Side-chain changes in a nanobody against Tepidicaulis phosphoribosylamine--glycine ligase

The target, possibly a single domain of the Tepidicaulis enzyme, had this sequence: MKQFRFYEVEINEIEPRIISLDYGNYLVTADIVRSLLLKIKKDWPGQKVALLSAAEAISNLDKVAYVLEELKASEFICAGGILVRNRLQADIAQAFVKIQVAGAYAQKIFVDKEEALVWLRERLGD

The starting binder, a nanobody of 114 residues, had this one: QVQLQESGGGLVQAGGSLRLSCAASGSITDDDFMGWYRQAPGKQREFVAISYSDTLVYAGSVKGRFTISRDNAKNTVYLQMNSLEPEDTAVYYCNVIKDAKKYWGQGTQVTVSA

This is the structural model for those sequences.
């Protein structure tokens, strides 16, 4: 399974078609998301993948959501789980995801990694 | 280390066209991102277009009017700008991402008069 780093983001296919994106403590921006998703599209050609993203901070959720439309991300991503550290951060991010994501692919916020993986496997039909 | 030089900016009337070029020092392949950003006075720099592998992506405000292209043999990216509007007035910056590092040109001024 593929494992590499792009910028300071660790990318790891942790299960077949489930790709972990670990942003660490870096601010997630539209520019980073655009280039990273284009890299994923190239490196997993001809298949839809599920993403498990871990991040401490996201800048301008509107611009990040708009990148998903720019890229037609639903053509190569089937679902995204966003792993956050605590319940308050999860509640805030969930509200933003529901408002800002414009019909791309299913996204859901989690604080528990195993719960996220169960949900992602269901989206893949495993 | 990549150095970038933009050219082709200038003054043009609304409805006109310009073609920007950006030459990179060093070898550029399909695994490298080449793109364009712009910054109008008093505003933050904004995305315009990017080329990566066989994929081209445009900001919504320029889609249909601007076309990005690249010639890897010449290590050059182009931006064809048609149907220019005064709101397109900005300094245009070439951007390359190579080996997960961002490189920027010094910028070229585009001014669109009414």
């Amino acid at each position: 399974m593929k494992q590499f780093r792009f910028y300071e983001v660790e990318i790891n296919e942790i299960e077949p078609r489930i790709i972990s994106l670990d942003y660490g403590n870096y601010l997630v921006t539209a520019d980073i998301v655009r280039s990273l998703l284009l890299k994923i599209k190239k490196d997993w050609p001809g298949q839809k993948v599920a993403l498990l993203s871990a991040a401490e901070a996201i800048s301008n959720l509107d611009k990040v959501a708009y990148v998903l439309e720019e890229l037609k991300a639903s053509e190569f991503i089937c679902a995204g789980g966003i792993l956050v550290r605590n319940r308050l951060q999860a509640d805030i991010a969930q509200a933003f995801v529901k408002i800002q994501v414009a019909g791309a692919y299913a996204q859901k916020i989690f604080v528990d990694k195993e719960e996220a993986l169960v949900w992602l496997r269901e989206r893949l039909g495993d | 280390q990549v150095q970038l030089q933009e050219s082709g900016g200038g003054l043009v009337q609304a409805g006109g066209s310009l073609r920007l070029s950006c030459a990179a020092s060093g070898s550029i392949t399909d695994d490298d991102f080449m793109g364009w950003y712009r910054q109008a006075p008093g505003k933050q720099r904004e995305f315009v277009a990017i080329s990566y592998s066989d994929t081209l992506v445009y900001a919504g405000s320029v889609k249909g009017r601007f076309t990005i292209s690249r010639d890897n043999a010449k290590n050059t990216v182009y931006l064809q700008m048609n149907s220019l509007e005064p709101e397109d007035t900005a300094v245009y910056y070439c951007n390359v991402i190579k080996d997960a590092k961002k490189y920027w040109g010094q910028g070229t001024q585009v001014t669109v008069s009414a």

The site was largely helical. One stretch of the target presented Asp31, Arg34, Ser35, Leu38, Lys39, Lys41 and Lys42, with Glu70 and Leu71 on another helix and Phe6 and Tyr7 on a nearby strand and loop. The nanobody met this surface with all three CDR loops and the framework residues Tyr37 and Phe47. Numbering runs sequentially along each chain and follows no antibody scheme.

All structures and all gains or losses in binding were computed, and none was checked by experiment. Each mutant was built on the best design so far, the incumbent, and compared with it.

The first mutant, p.Ser53Asn/p.Tyr58Arg in CDR2, was expected to hurt binding badly. Asn53 lay against target Lys42 as the serine had, while Arg58 gave up the tyrosine's faint contact with target Glu70. The nanobody also shifted on the site. Such small contact differences did not explain the size of the loss.

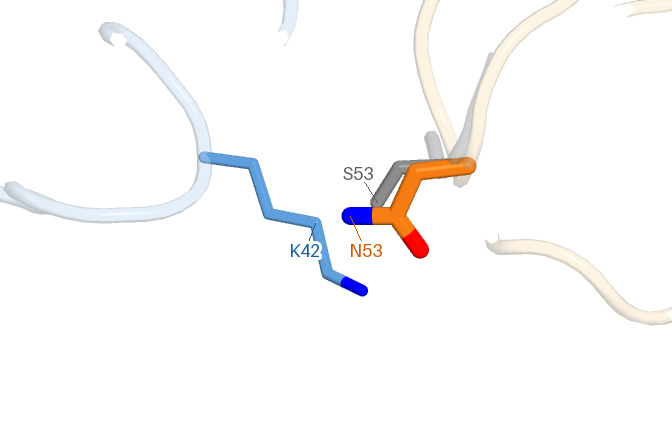
The p.Ser53Asn change beside target Lys42, with the old side chain in gray, the new one in orange and the target in blue. The close-ups each come from a single predicted structure, whose polar contacts are dashed; the text follows the consensus of the predictions, so the two can differ.

With p.Phe33Val/p.Ile50Gln, binding was expected to suffer greatly, and no reliable bound arrangement emerged. Phe33 in CDR1 had rested on target Phe6, Ser35 and Leu38, while Ile50 in CDR2 had only grazed target Arg34 and Leu38. Valine may have been too small to replace the ring, or glutamine too polar for its surroundings.

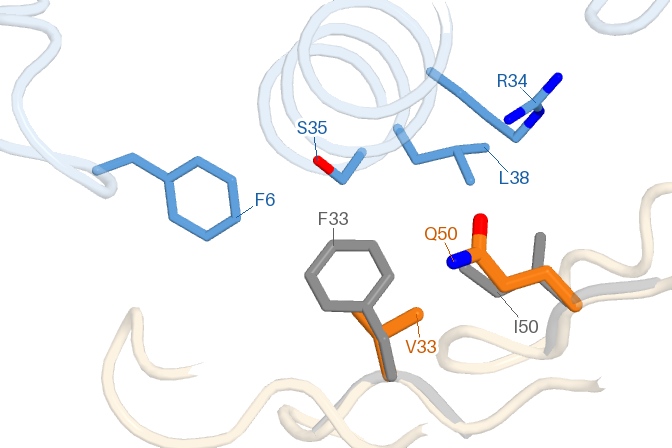
The p.Phe33Val/p.Ile50Gln mutant overlaid on the earlier pose, with target Phe6, Arg34, Ser35 and Leu38.

In CDR3, p.Ala100Ser was expected to help. Serine kept the alanine's contact with target Tyr7 and added a hydrogen bond to that residue's backbone. Its hydroxyl probably paid off by reaching a polar partner with little extra bulk. This mutant became the incumbent.

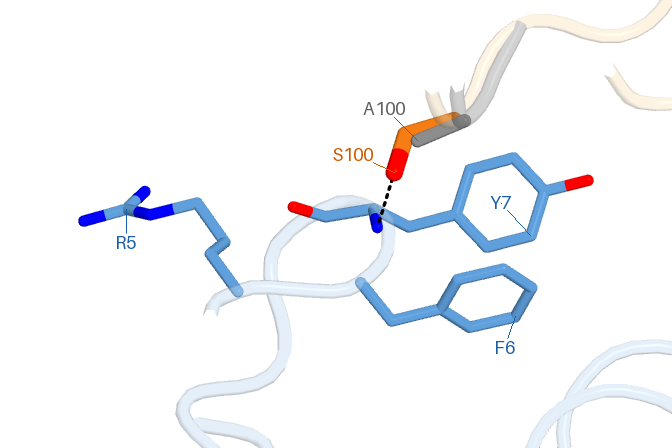
The p.Ala100Ser change next to target Arg5, Phe6 and Tyr7.

The pair p.Tyr52Leu/p.Ile97Asp was expected to hurt severely, and the complex could not be modelled with confidence. Tyr52 in CDR2 had spread across target Leu38, Lys39 and Lys42, and Ile97 in CDR3 had leaned on target Tyr7. Losing a broad ring or putting a charge at a nonpolar contact could each have been responsible.

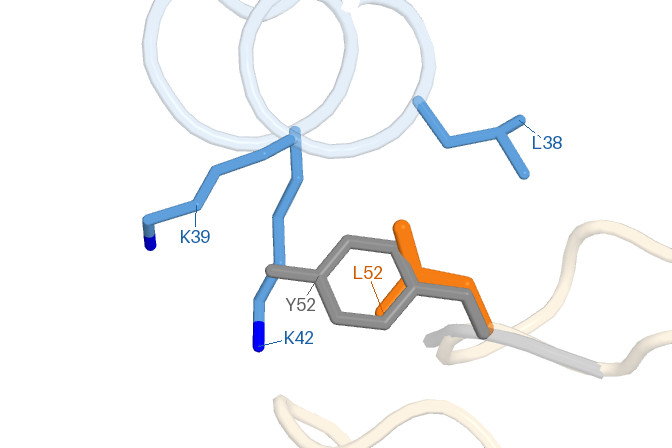
The p.Tyr52Leu change overlaid on the earlier pose, with target Leu38, Lys39 and Lys42.

For p.Asp30Arg/p.Lys102Val, the expected effect was a heavy loss, with the binding position left uncertain. The backbone of Asp30 in CDR1 had hydrogen-bonded to target Lys42, and Lys102 in CDR3 had touched target Tyr7 and formed a salt bridge with target Asp31. Arginine may have been repelled by the target's lysines, and valine was short and unable to make side-chain hydrogen bonds. Their effects could not be separated.

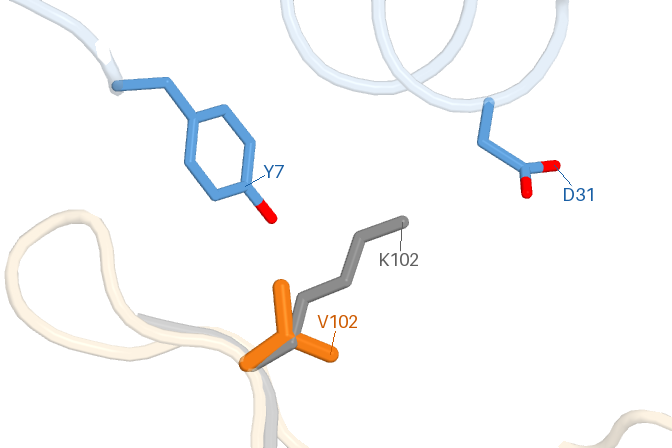
The p.Lys102Val change overlaid on the earlier pose, with target Tyr7 and Asp31.

Next came p.Thr55Asp/p.Lys102Gln, which was expected to help binding. In CDR2, Asp55 kept the threonine's contact with target Leu38 and also reached target Lys41, forming a salt bridge. Gln102 surrendered the salt bridge to target Asp31 but stayed against target Tyr7 and gained a hydrogen bond to it. Both new interactions made chemical sense, though neither change could be credited alone. The pair joined Ser100 in the new incumbent.

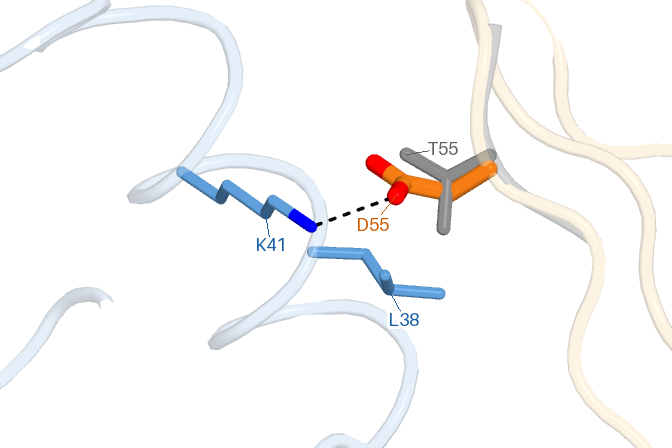
The p.Thr55Asp change with target Leu38 and Lys41.

The CDR2 change p.Val57Trp was expected to hurt greatly and yielded no trustworthy placement of the nanobody. Valine had sat among target Leu38, Glu70 and Leu71, where the site's helices came together. The much larger indole probably did not fit that space.

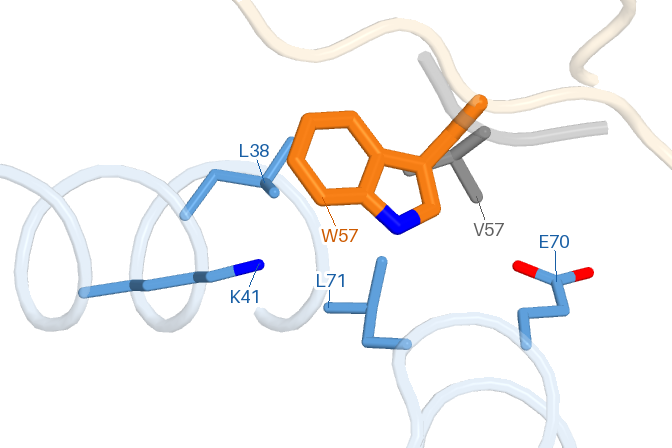
The p.Val57Trp change among target Leu38, Lys41, Glu70 and Leu71.

Binding was also expected to fall steeply with p.Phe33Arg, for which the docking remained unresolved. A flexible, charged side chain replaced the ring that had covered target Phe6, Ser35 and Leu38. This mostly nonpolar patch, close to target Lys39, presumably offered little to compensate for burying a positive charge.

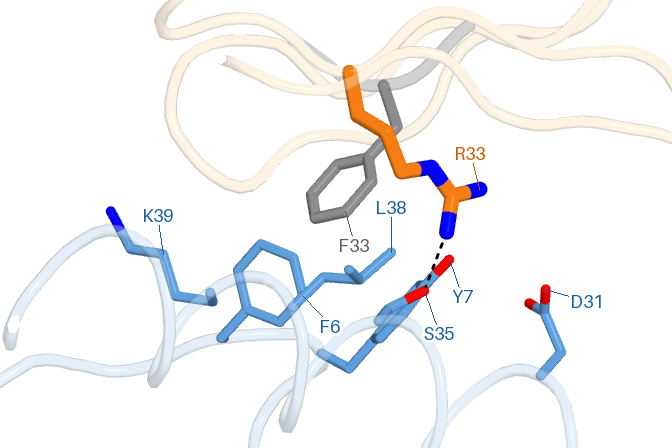
The p.Phe33Arg change with target Phe6, Tyr7, Asp31, Ser35, Leu38 and Lys39.

At the same position, p.Phe33Trp was expected to make little difference. Tryptophan still touched target Phe6 and Ser35, traded Leu38 for Lys39, and hydrogen-bonded to the backbone of Ser35. The patch appeared to accept a larger aromatic ring, with gains and losses roughly cancelling, so Phe33 stayed.

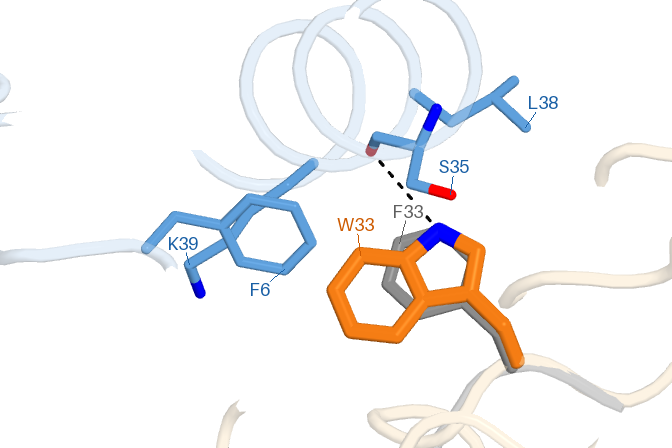
The p.Phe33Trp change with target Phe6, Ser35, Leu38 and Lys39.

Lengthening the nanobody's own Asp31 in CDR1, p.Asp31Glu, was expected to be neutral. Glutamate preserved the salt bridge to target Lys42 and added packing against it. However, it came near the like-charged target Asp43, and the backbone hydrogen bond from binder Asp30 to Lys42 disappeared. These costs may have offset the closer contact, and aspartate was retained.

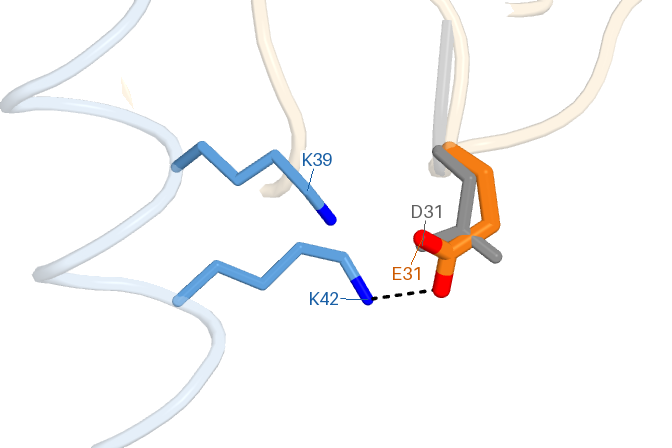
The p.Asp31Glu change near target Lys39 and Lys42.

The combination p.Tyr52Trp/p.Asp55Asn was expected to do serious harm, and no dependable complex was obtained. It enlarged the ring that had lain on target Leu38, Lys39 and Lys42 and removed the charge that had paired with target Lys41. Earlier designs had docked with an uncharged threonine at position 55, which cast some suspicion on tryptophan's bulk without isolating it.

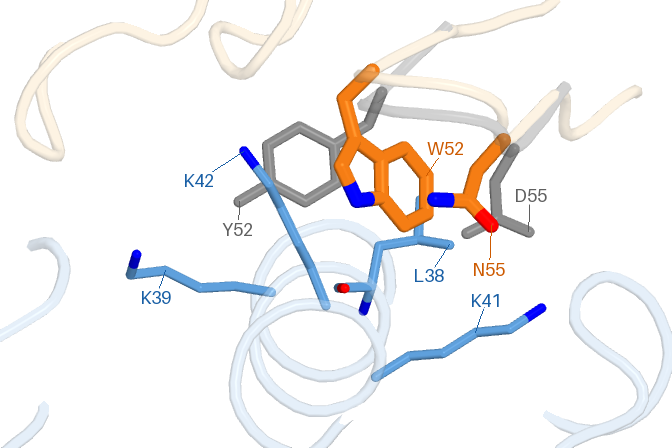
The p.Tyr52Trp/p.Asp55Asn mutant overlaid on the earlier pose, with target Leu38, Lys39, Lys41 and Lys42.

Binding was expected to stay about level with p.Asp30Trp. The backbone hydrogen bond to target Lys42 gave way to a glancing contact with the same lysine. Neither that bond nor the acid at position 30 seemed essential, but the large ring offered no advantage and was not kept.

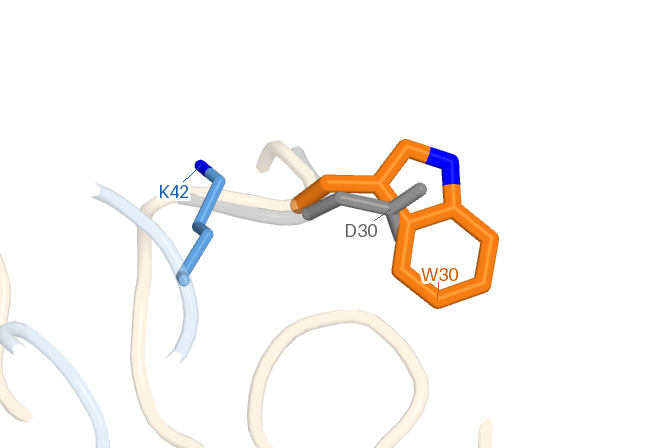
The p.Asp30Trp change near target Lys42.

Removing a hydroxyl through p.Tyr52Phe was expected neither to help nor to hurt. Phenylalanine covered target Leu38, Lys39 and Lys42 just as tyrosine had. The ring therefore seemed to be the useful part, since a flat aromatic face can lie against leucine and the hydrocarbon stems of lysines. The incumbent kept its tyrosine.

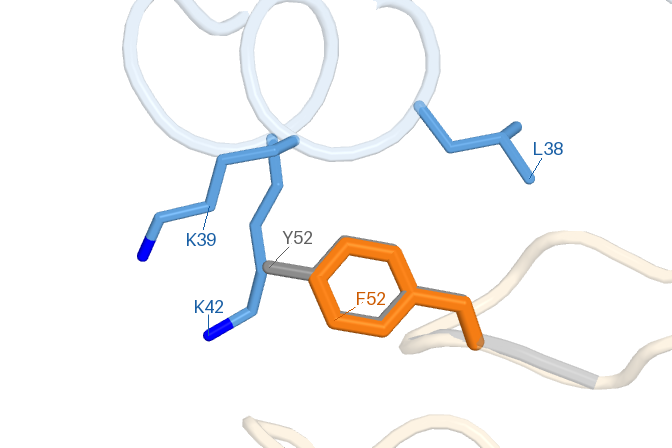
The p.Tyr52Phe change against target Leu38, Lys39 and Lys42.

On its own, p.Tyr58Arg was expected to leave binding much as it was, and it was not adopted. The marginal contact with target Glu70 vanished, and arginine found no lasting partner. This pointed to Asn53 as the likelier source of the first mutant's loss, although the incumbent had changed in between.

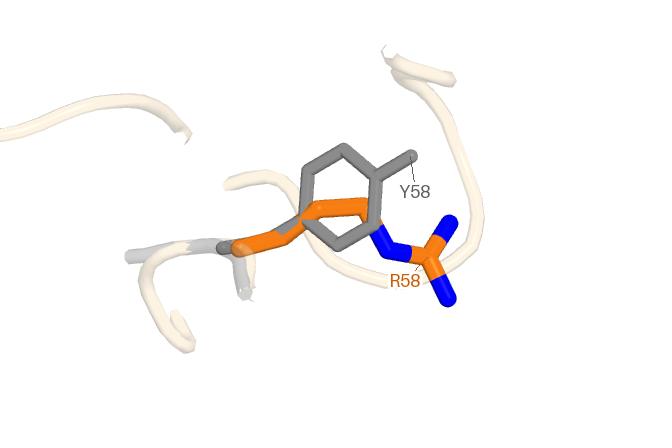
The p.Tyr58Arg change, with no target residue near enough to be drawn.

The mutant p.Val57Tyr was expected to hurt binding considerably. Tyrosine kept the contacts with target Leu38, Glu70 and Leu71 and even hydrogen-bonded to target Lys41, but binder Asp55 lost its contact with Leu38. Together with the tryptophan result, this suggested that a large ring crowded the spot and that an extra hydrogen bond could not make up for poor fit.

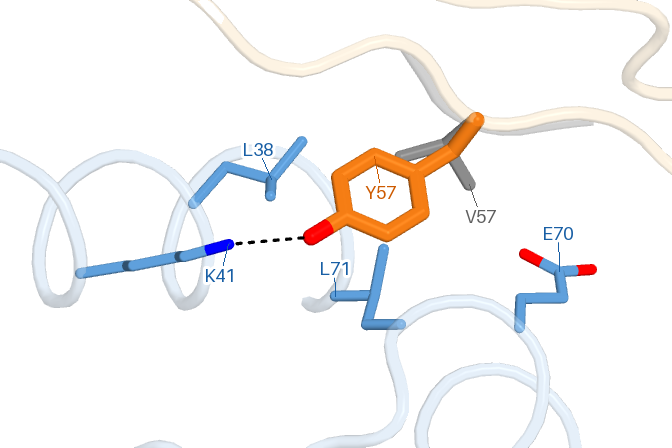
The p.Val57Tyr change among target Leu38, Lys41, Glu70 and Leu71.

In CDR1, p.Asp31Tyr/p.Phe33Tyr was expected to hurt. Tyr31 lay against target Lys42 without the former salt bridge, and the hydrogen bond to that lysine from binder Asp30 was lost while one from binder Ser53 appeared. Tyr33 kept target Phe6 and Ser35 and bonded to the Ser35 backbone, but no longer touched Leu38. Because tryptophan had made a similar exchange harmlessly, the missing salt bridge was the more plausible cause, though an unproven one.

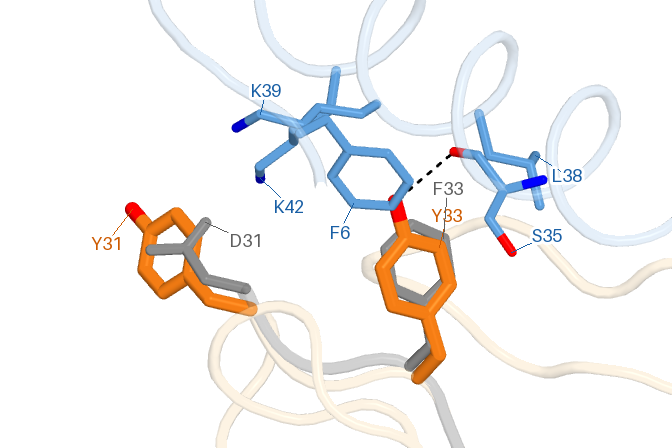
The p.Asp31Tyr/p.Phe33Tyr changes with target Phe6, Ser35, Leu38, Lys39 and Lys42.

The best design overall carried p.Thr55Asp/p.Ala100Ser/p.Lys102Gln. Its interface was modelled with confidence, and it was predicted to bind far better than the starting nanobody.

Its sequence was: QVQLQESGGGLVQAGGSLRLSCAASGSITDDDFMGWYRQAPGKQREFVAISYSDDLVYAGSVKGRFTISRDNAKNTVYLQMNSLEPEDTAVYYCNVIKDSKQYWGQGTQVTVSA

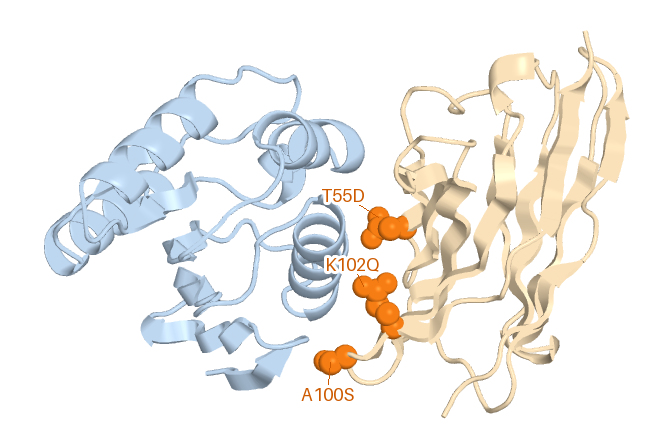
The final complex, with the target in pale blue, the binder in pale orange and the side chains that differ from the start as orange spheres.

For this target, the predictions favored a close nonpolar fit around its Leu38: an aromatic ring at binder position 33, tyrosine or phenylalanine at 52, and a compact valine at 57. Around that core, they favored acids at binder positions 31 and 55, facing target Lys42 and Lys41, with the small Ser53 left in place. At target Tyr7, the preferred design used binder Ile97 for packing and the neutral polar Ser100 and Gln102 for hydrogen bonds. Framework Tyr37 and Phe47, never varied, completed the interface at target Asp31, Arg34 and Glu70, while binder positions 30 and 58 showed room for substitution.

The predictions argued most clearly against large rings at binder position 57 and arginine at 33. On the weaker evidence of paired changes, they also discouraged valine at 33, leucine or tryptophan at 52, asparagine at 53, aspartate at 97 and loss of the acid at 31.